The target is a putative polyhydroxyalkanoic acid system protein from Nannocystis.

Target sequence: MPKINLSRNHSLEPAVIKERITTLGAKLQEKYQAKTSWADDRTLNVKGTGVEGKLVISDNKVDVNLDLGFMLTPLKGKIEETLGKELEKLTAAS

Starting nanobody sequence: QVQLVEYGGGSVQAGGYLRLSCVASGSISSIVSMGWYRQAPGKERELVASILSDGGTNYADSVKGRFTISRDNAKNTVYLQMNSLKPEDTAVYYCAAAYFAGVPRFYWGQGTQVTVSS

Folding the sequences together gives this model.
């Protein structure tokens, strides 16, 4: 039921942003035991215990949409803050 | 580290009842919620009932009104009272704990079989 929706602008070339999102996917697998898989060149699916969603690349932004299971409700803010910081890093021009 | 041990599984006829319990030990102060999942053969594991540290509860629609989750903090134990059991409730029931000490993590018990015969 709890949802996390984040969006950050970027001005990166398609290959650069895709590689950075791939790196974030690897972090999600390692840190949060969540599986990730590309549905296409722009959509990275995320699925783990108590979490399901996607990261979507557009020409000028990245969107993160996650549904959290009820048991993770107390952690919504912490997860959102961590993902927001990671997304800010990966969308940075340098 | 958290260890979870389930008790109370077994076989009953449809319309019967069972009470499951889950005892938590280890670094339990970092547990933020506990709950019960179940997995029937050939199906994905699904959340059945959960209870947050603040007492908030949630139930799957399929068990609402029949199952009740409760907690005894003195014993670090969570219970699942299962009434009006149906053959569709047949599954391995797993206790789960959501844990946070910098990174969110789930811990699982070994599971206990519940079999409901018609």
């Amino acid at each position: 039921m709890p949802k996390i929706n984040l969006s950050r602008n970027h001005s990166l070339e398609p290959a650069v942003i895709k590689e950075r999102i791939t790196t974030l996917g690897a972090k999600l697998q390692e840190k949060y035991q969540a599986k990730t898989s590309w549905a296409d060149d722009r959509t990275l699916n995320v699925k783990g215990t108590g979490v399901e969603g996607k990261l979507v690349i557009s020409d000028n932004k990245v969107d993160v949409n996650l549904d959290l299971g009820f048991m993770l409700t107390p952690l919504k803010g912490k997860i959102e803050e961590t993902l927001g910081k990671e997304l800010e890093k990966l969308t940075a021009a340098s | 580290q958290v260890q979870l041990v389930e008790y109370g599984g077994g076989s009953v006829q449809a319309g019967g009842y069972l009470r499951l319990s889950c005892v938590a030990s280890g670094s339990i102060s970092s547990i933020v919620s506990m709950g019960w999942y179940r997995q029937a053969p050939g199906k994905e594991r699904e959340l059945v009932a959960s209870i947050l540290s603040d007492g908030g509860t949630n139930y799957a629609d399929s068990v609402k009104g029949r199952f009740t989750i409760s907690r005894d903090n003195a014993k670090n134990t969570v219970y699942l009272q299962m009434n009006s059991l149906k053959p569709e409730d047949t599954a391995v029931y797993y206790c789960a704990a959501a844990y946070f000490a910098g990174v969110p993590r789930f811990y699982w018990g070994q599971g206990t079989q519940v079999t409901v015969s018609s």

All structures and binding changes described here are computed predictions, and none has been confirmed by measurement.

## Variant 1: positions 104 and 106

In the binder's CDR3 (numbering is sequential along each chain), Pro104 rests against target Tyr32 and Ile79, and Phe106 against target Thr49, Met71 and Leu72. Once proline 104 to isoleucine and phenylalanine 106 to lysine are introduced, the predicted interaction weakens sharply. No reliable binding pose emerges, plausibly because lysine brings a charge onto a largely nonpolar patch. The starting design stays.

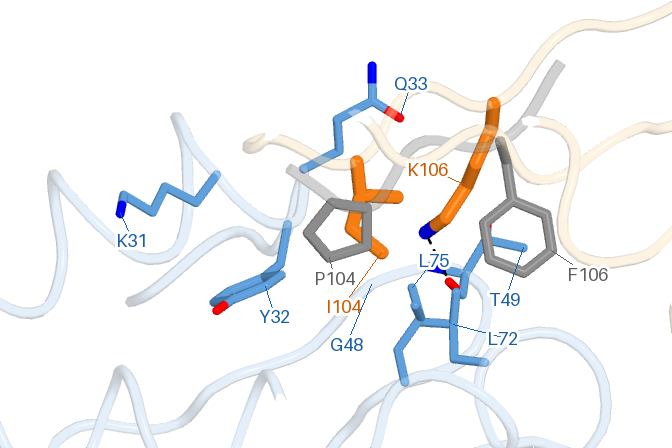
Proline 104 to isoleucine and phenylalanine 106 to lysine near target Tyr32, Thr49 and Leu72, with old side chains gray, new ones orange and target residues blue. Only one of the repeated predictions is pictured each time, with dashes for its possible hydrogen bonds; the text goes by what most predictions agree on, which may be fewer bonds.

## Variant 2: positions 57 and 98

Binder Thr57 grazes target Phe70, while binder Ala98 packs against target Met71. The loop edits threonine 57 to tyrosine and alanine 98 to glycine weaken predicted binding and are dropped. Tyr57 remains peripheral and Gly98 hardly reaches the methionine, so the lost methyl group is the likelier cause.

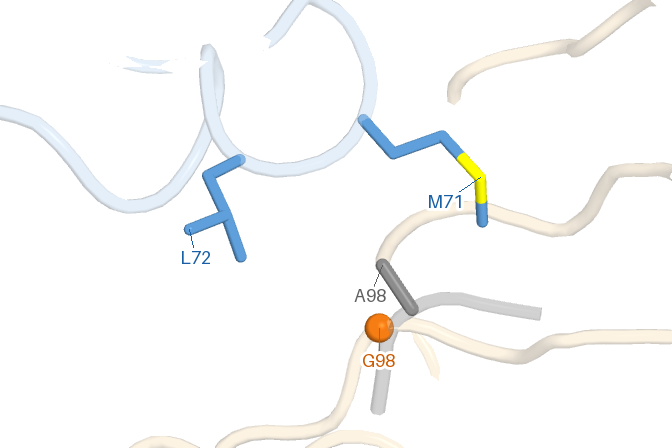
Alanine 98 to glycine beside target Met71 and Leu72.

## Variant 3: positions 35 and 57

Glycine 35 to arginine and threonine 57 to asparagine replace binder residues that just brush target Met71 and Phe70, respectively. The modelled grip loosens greatly, and neither edit is kept. The complex cannot be placed with confidence; arginine may be too large for the space beside the methionine.

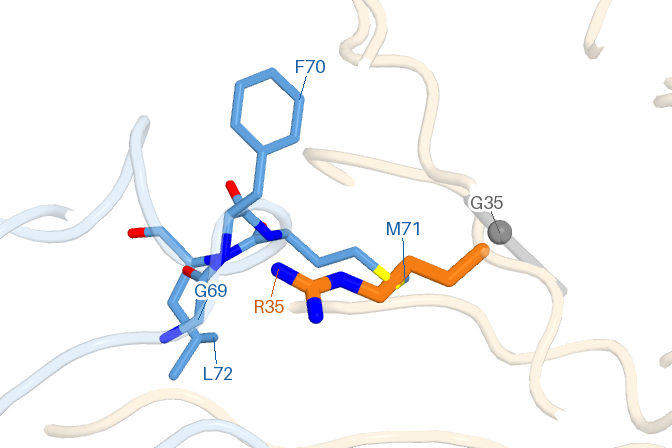
Glycine 35 to arginine, laid onto the earlier pose near target Phe70 and Met71.

## Variant 4: positions 96 and 97

Binder Ala96 and Ala97 both lie at the fringe of target Met71. With alanine 96 to tryptophan and alanine 97 to valine, the computed interaction becomes far weaker, so both alanines stay. No dependable pose results, perhaps because the added bulk crowds out the methionine.

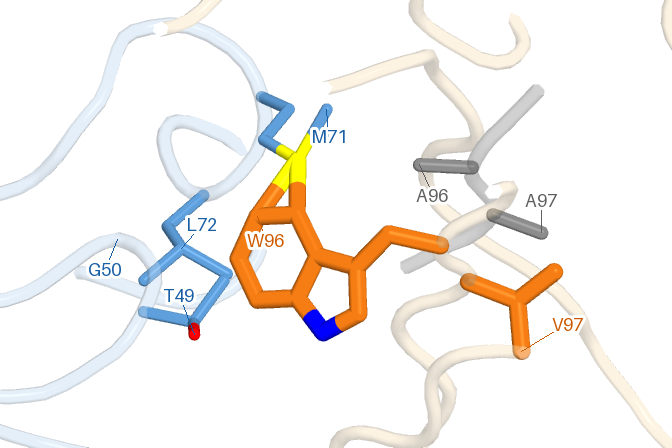
Alanine 96 to tryptophan and alanine 97 to valine near target Thr49 and Met71.

## Variant 5: positions 56 and 100

Binder Gly56 skims target Phe70, and binder Phe100 lies against the target's helical Leu75 and Lys78. The edits glycine 56 to alanine and phenylalanine 100 to tyrosine strengthen predicted binding, making this the best design so far.

Tyr100 keeps the ring's contacts, adds target Ile79 and hydrogen-bonds to target Thr82. Binder Pro104 gains target Leu72, while binder Ala98 eases off target Met71. Since Ala56 remains marginal, the tyrosine may matter more, but the edits are not tested separately.

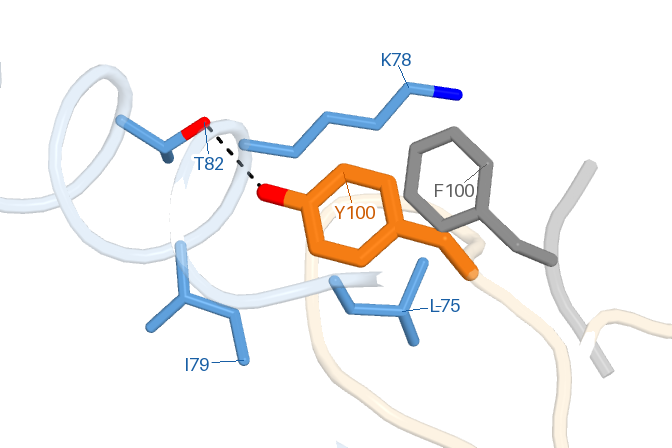
Phenylalanine 100 to tyrosine among target Leu75, Lys78, Ile79 and Thr82.

## Variant 6: positions 35 and 50

Glycine 35 to phenylalanine and serine 50 to valine both border target Met71, which the glycine grazes and the serine packs against. The predicted grip is much looser than in the best design so far, and both are discarded. No credible pose is found. The larger side chains may fill the hollow that the methionine needs.

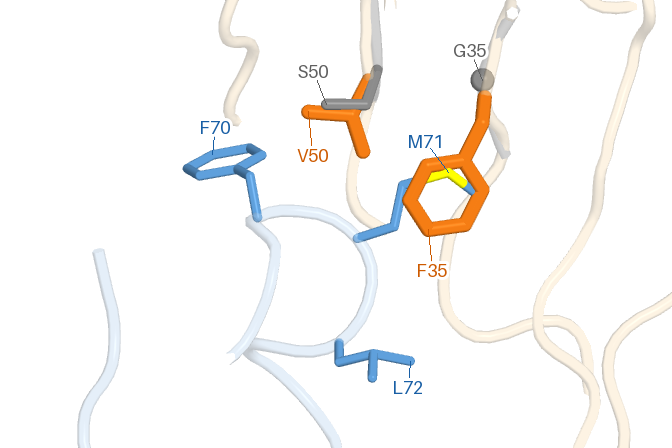
Glycine 35 to phenylalanine and serine 50 to valine, overlaid on the earlier pose around target Met71.

## Variant 7: positions 33 and 102

Binder Ser33 touches target Met71 and hydrogen-bonds to its backbone; binder Gly102 scarcely meets target Thr82. Once serine 33 to valine and glycine 102 to valine are introduced, the modelled interaction weakens severely, and neither is retained. The pose is uncertain. Valine lacks serine's hydrogen-bonding hydroxyl and restricts a loop more than glycine does, so either edit could be responsible.

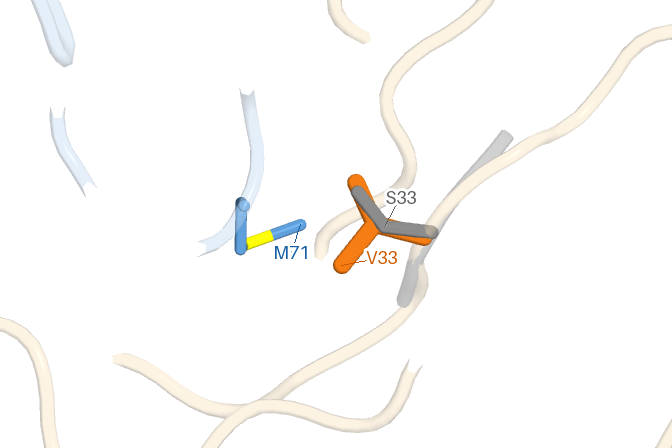
Serine 33 to valine, laid onto the earlier pose beside target Met71.

## Variant 8: positions 35 and 97

Binder Gly35 and Ala97 make only glancing contact with target Met71. The edits glycine 35 to arginine and alanine 97 to serine greatly weaken predicted binding and are set aside. Arg35 again comes without a trustworthy pose, now with a different partner edit, which supports the idea that this position has little room.

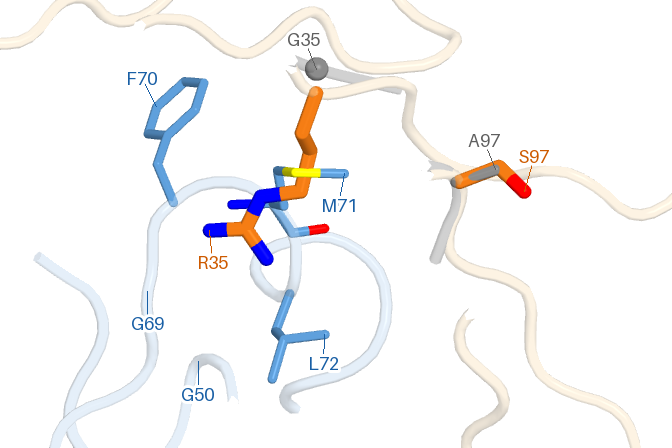
Glycine 35 to arginine and alanine 97 to serine, overlaid on the earlier pose near target Met71 and Leu72.

## Variant 9: positions 52 and 106

The edits are leucine 52 to phenylalanine and phenylalanine 106 to alanine. Binder Leu52 covers target Phe70, Met71, Thr73 and Pro74, and binder Phe106 covers target Thr49, Met71 and Leu72. The computed grip stays about the same, and the edits are not adopted.

The pose shifts. Phe52 loses target Thr73, while Ala106 meets target Tyr32 and bonds backbone to backbone with target Lys31. Binder Tyr37, Leu47 and Ala96 gain packing as Tyr100 and Val103 lose contacts, so gains may offset losses.

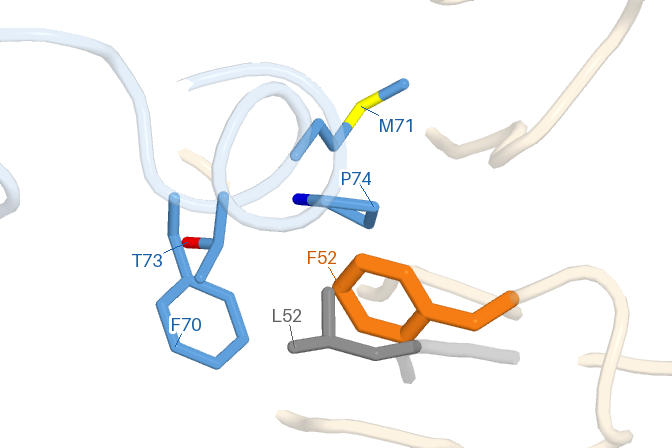
Leucine 52 to phenylalanine near target Phe70, Met71, Thr73 and Pro74.

## Variant 10: positions 100 and 104

Binder Tyr100 contacts target Leu75, Lys78, Ile79 and Thr82, and binder Pro104 sits against target Leu72 and Ile79. With tyrosine 100 to histidine and proline 104 to glycine, the predicted interaction weakens, and both are dropped.

His100 retains target Leu75 and Lys78, hydrogen-bonding to the lysine, but Gly104 only skims the surface. Neither packs against target Ile79, suggesting that the new polar bond does not repay the lost nonpolar contact.

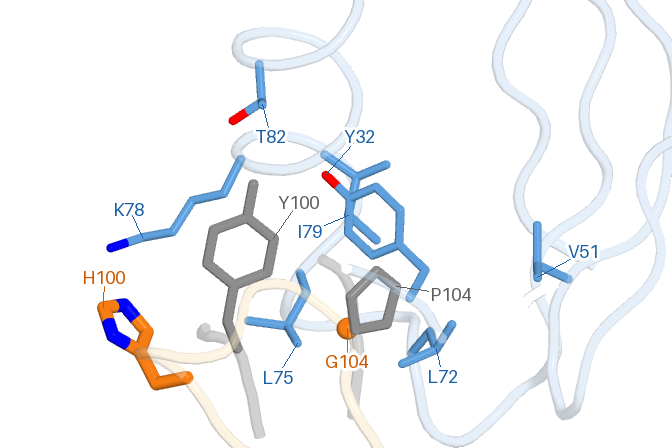
Tyrosine 100 to histidine and proline 104 to glycine near target Leu75, Lys78 and Ile79.

## Variant 11: positions 52 and 97

Binder Leu52 spans target Phe70, Met71, Thr73 and Pro74, while binder Ala97 hardly reaches the methionine. The edits leucine 52 to arginine and alanine 97 to serine leave predicted binding roughly as is and are not carried forward.

Arg52 lies along target Phe70 and Pro74 and hydrogen-bonds to the former's backbone; Ser97 stays marginal. That bond and extra packing by binder Tyr37 and Pro104 may balance the losses, which include contact with target Met71 and the bond to target Thr82.

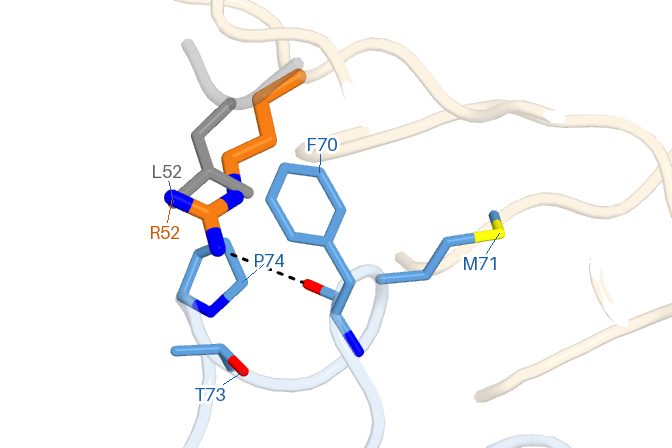
Leucine 52 to arginine beside target Phe70 and Pro74.

## Variant 12: positions 98 and 106

Alanine 98 to valine enlarges a binder residue that only brushes target Met71 and Leu72. Phenylalanine 106 to tryptophan enlarges one already seated against both and target Thr49. The modelled grip tightens, and this becomes the best design so far.

Val98 now packs against both nonpolar residues. Trp106 preserves the ring's contacts and, with an NH that phenylalanine lacks, can hydrogen-bond to the backbone of target Thr49. Together these probably outweigh losses elsewhere, including the bond from binder Tyr100 to target Thr82.

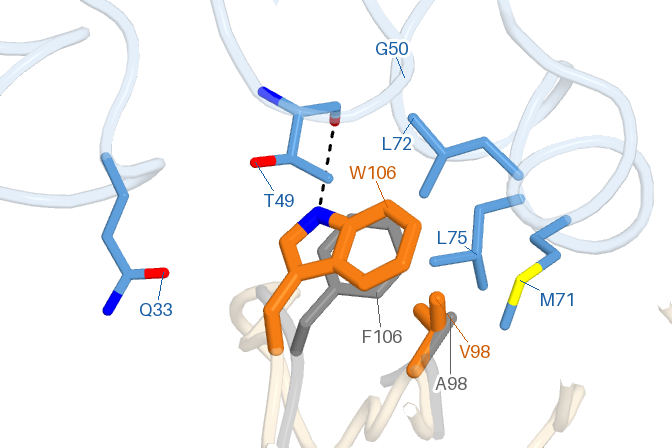
Alanine 98 to valine and phenylalanine 106 to tryptophan near target Thr49, Met71 and Leu72.

## Variant 13: positions 35 and 52

Binder Gly35 lightly touches target Met71, which binder Leu52 covers along with target Phe70, Thr73 and Pro74. Once glycine 35 to methionine and leucine 52 to methionine are introduced, the computed interaction weakens drastically, and neither stays. No convincing pose remains. Every replacement of Gly35 so far shares this result, suggesting that even a flexible side chain crowds the site.

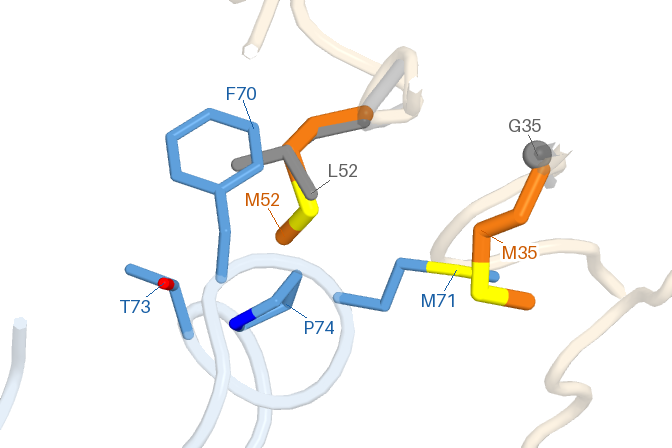
Glycine 35 to methionine and leucine 52 to methionine, laid onto the earlier pose near target Met71 and Pro74.

## Variant 14: positions 58 and 104

Binder Asn58 leans on target Phe70, and binder Pro104 now rests on target Tyr32 and Leu75. The edits asparagine 58 to aspartate and proline 104 to isoleucine strengthen predicted binding, and both join the best design so far.

Asp58 keeps the same partner. Ile104 adds target Ile79 and a backbone hydrogen bond with target Lys31, while binder Arg105 engages target Gln33 and the backbone of target Glu30. Replacing proline frees a backbone NH, which plausibly helps the loop settle, although the aspartate may also contribute.

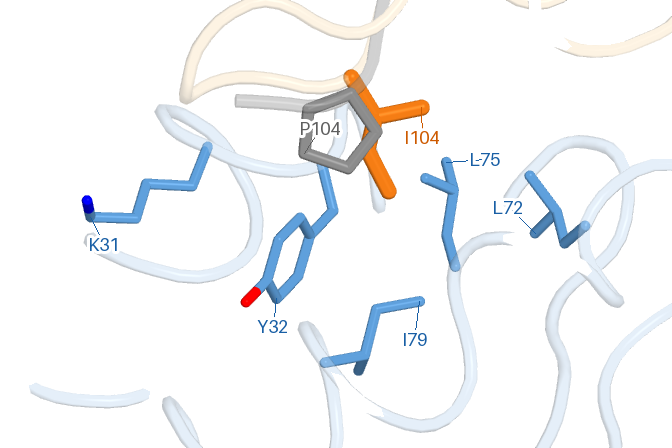
Proline 104 to isoleucine among target Lys31, Tyr32, Leu75 and Ile79.

## Variant 15: positions 104 and 105

Isoleucine 104 to glutamate alters the binder residue touching target Lys31, Tyr32, Leu75 and Ile79; arginine 105 to asparagine alters the one holding target Glu30 and Gln33. The predicted grip loosens greatly, and both are rejected.

Neither new residue maintains contact, and binder Trp106 loses a backbone hydrogen bond to target Gln33. Burying glutamate in a nonpolar patch is probably costly, and asparagine may be too short to replace arginine.

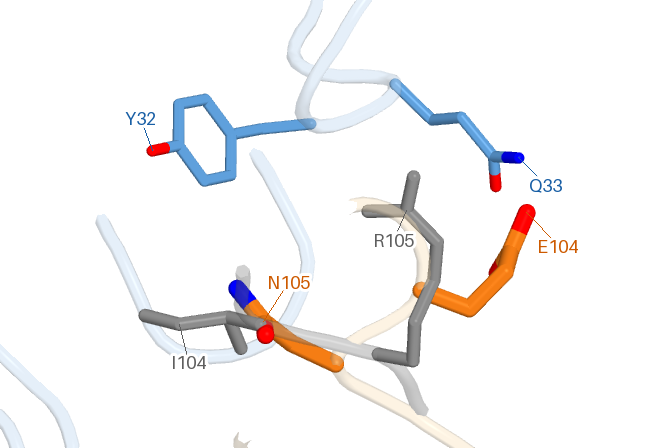
Isoleucine 104 to glutamate and arginine 105 to asparagine near target Tyr32 and Gln33, with the old binder laid onto the new pose.

## Variant 16: positions 104 and 105 again

Besides their packing, binder Ile104 and Arg105 bond to the target backbone at Lys31 and Glu30. With isoleucine 104 to proline and arginine 105 to glutamine, the modelled interaction weakens, so neither is kept.

Pro104 still covers target Tyr32, Leu75 and Ile79, but Gln105 finds no lasting partner, and the bonds to target Glu30, Lys31 and Gln33 disappear. Hydrogen bonding along this stretch therefore seems to add something beyond packing.

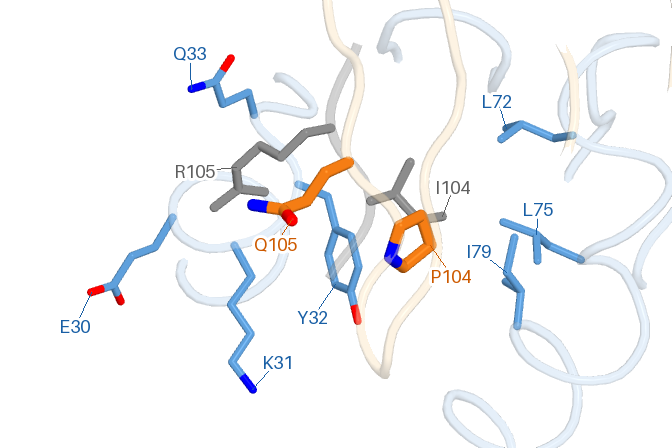
Isoleucine 104 to proline and arginine 105 to glutamine near target Glu30, Lys31, Tyr32 and Gln33.

## Variant 17: positions 52 and 105

Binder Leu52 sits over target Phe70, Met71, Thr73 and Pro74, and binder Arg105 holds target Glu30 and Gln33. The edits leucine 52 to phenylalanine and arginine 105 to tyrosine weaken predicted binding and are discarded.

The binder adopts a different pose, with Phe52 against target Arg20, Thr23 and Leu90 and Tyr105 without stable contact. Since Phe52 appears tolerated in variant 9, losing the arginine is the likelier cause, though the changed pose limits that inference.

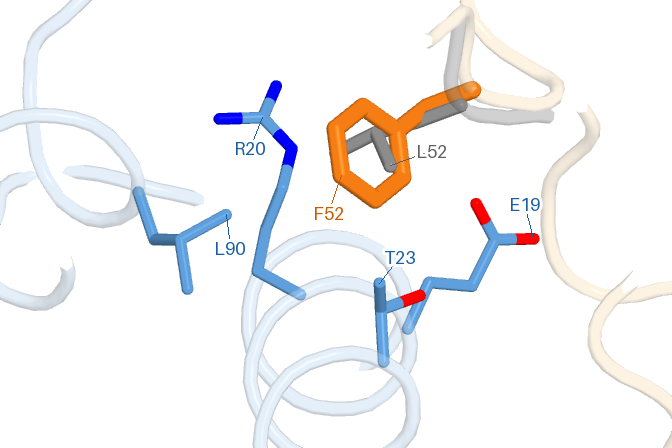
Leucine 52 to phenylalanine near target Arg20, Thr23 and Leu90, with the old binder laid onto the new pose.

## Variant 18: positions 57 and 98

Threonine 57 to leucine changes a binder residue at the edge of target Phe70, and valine 98 to lysine one nestled against target Met71 and Leu72. The computed grip loosens sharply, and both are dropped. No reliable pose appears, probably because a long, charged lysine suits this snug nonpolar site poorly.

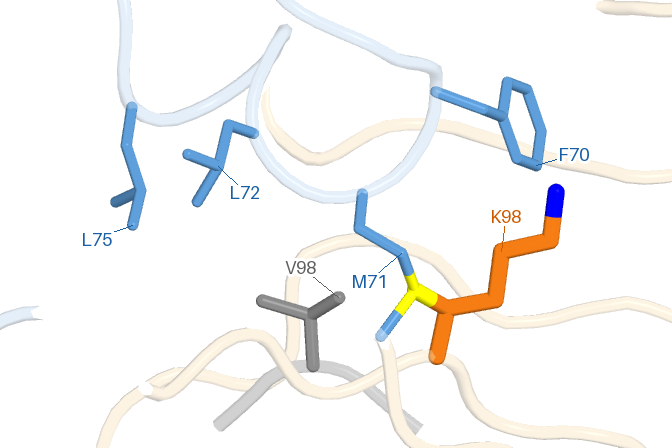
Valine 98 to lysine near target Met71 and Leu72.

## What the predictions favor

Variant 14 is the best overall, with a confidently modelled interface and far better predicted binding than the start. It carries Ala56, Asp58, Val98, Tyr100, Ile104 and Trp106, which arrive in pairs, so their individual contributions remain inferred.

Final nanobody sequence: QVQLVEYGGGSVQAGGYLRLSCVASGSISSIVSMGWYRQAPGKERELVASILSDGATDYADSVKGRFTISRDNAKNTVYLQMNSLKPEDTAVYYCAAVYYAGVIRWYWGQGTQVTVSS

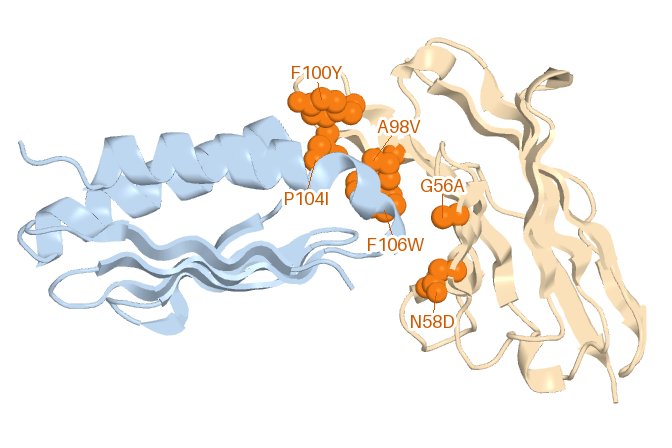
The final complex, with the target pale blue, the binder pale orange and side chains that differ from the start as orange spheres.

The predictions favor enclosing target Met71 without crowding it. On the binder, that means a hydrogen-bonding serine at 33, small residues at 35, 50, 96 and 97, a compact nonpolar side chain at 98, and tryptophan at 106, which also bonds to target Thr49. Binder position 52 seems more permissive, with leucine covering target Phe70 and Pro74 well.

Along the target helix bearing Leu75, Lys78 and Ile79, they favor tyrosine at binder position 100 and a nonpolar residue with a free backbone NH, such as isoleucine, at 104. Arginine at 105 extends the hydrogen bonding along target Glu30 to Gln33. They disfavor bulk at binder position 35, charge at 98, 104 or 106, glycine at 98 or 104, and giving up Ser33 or Arg105.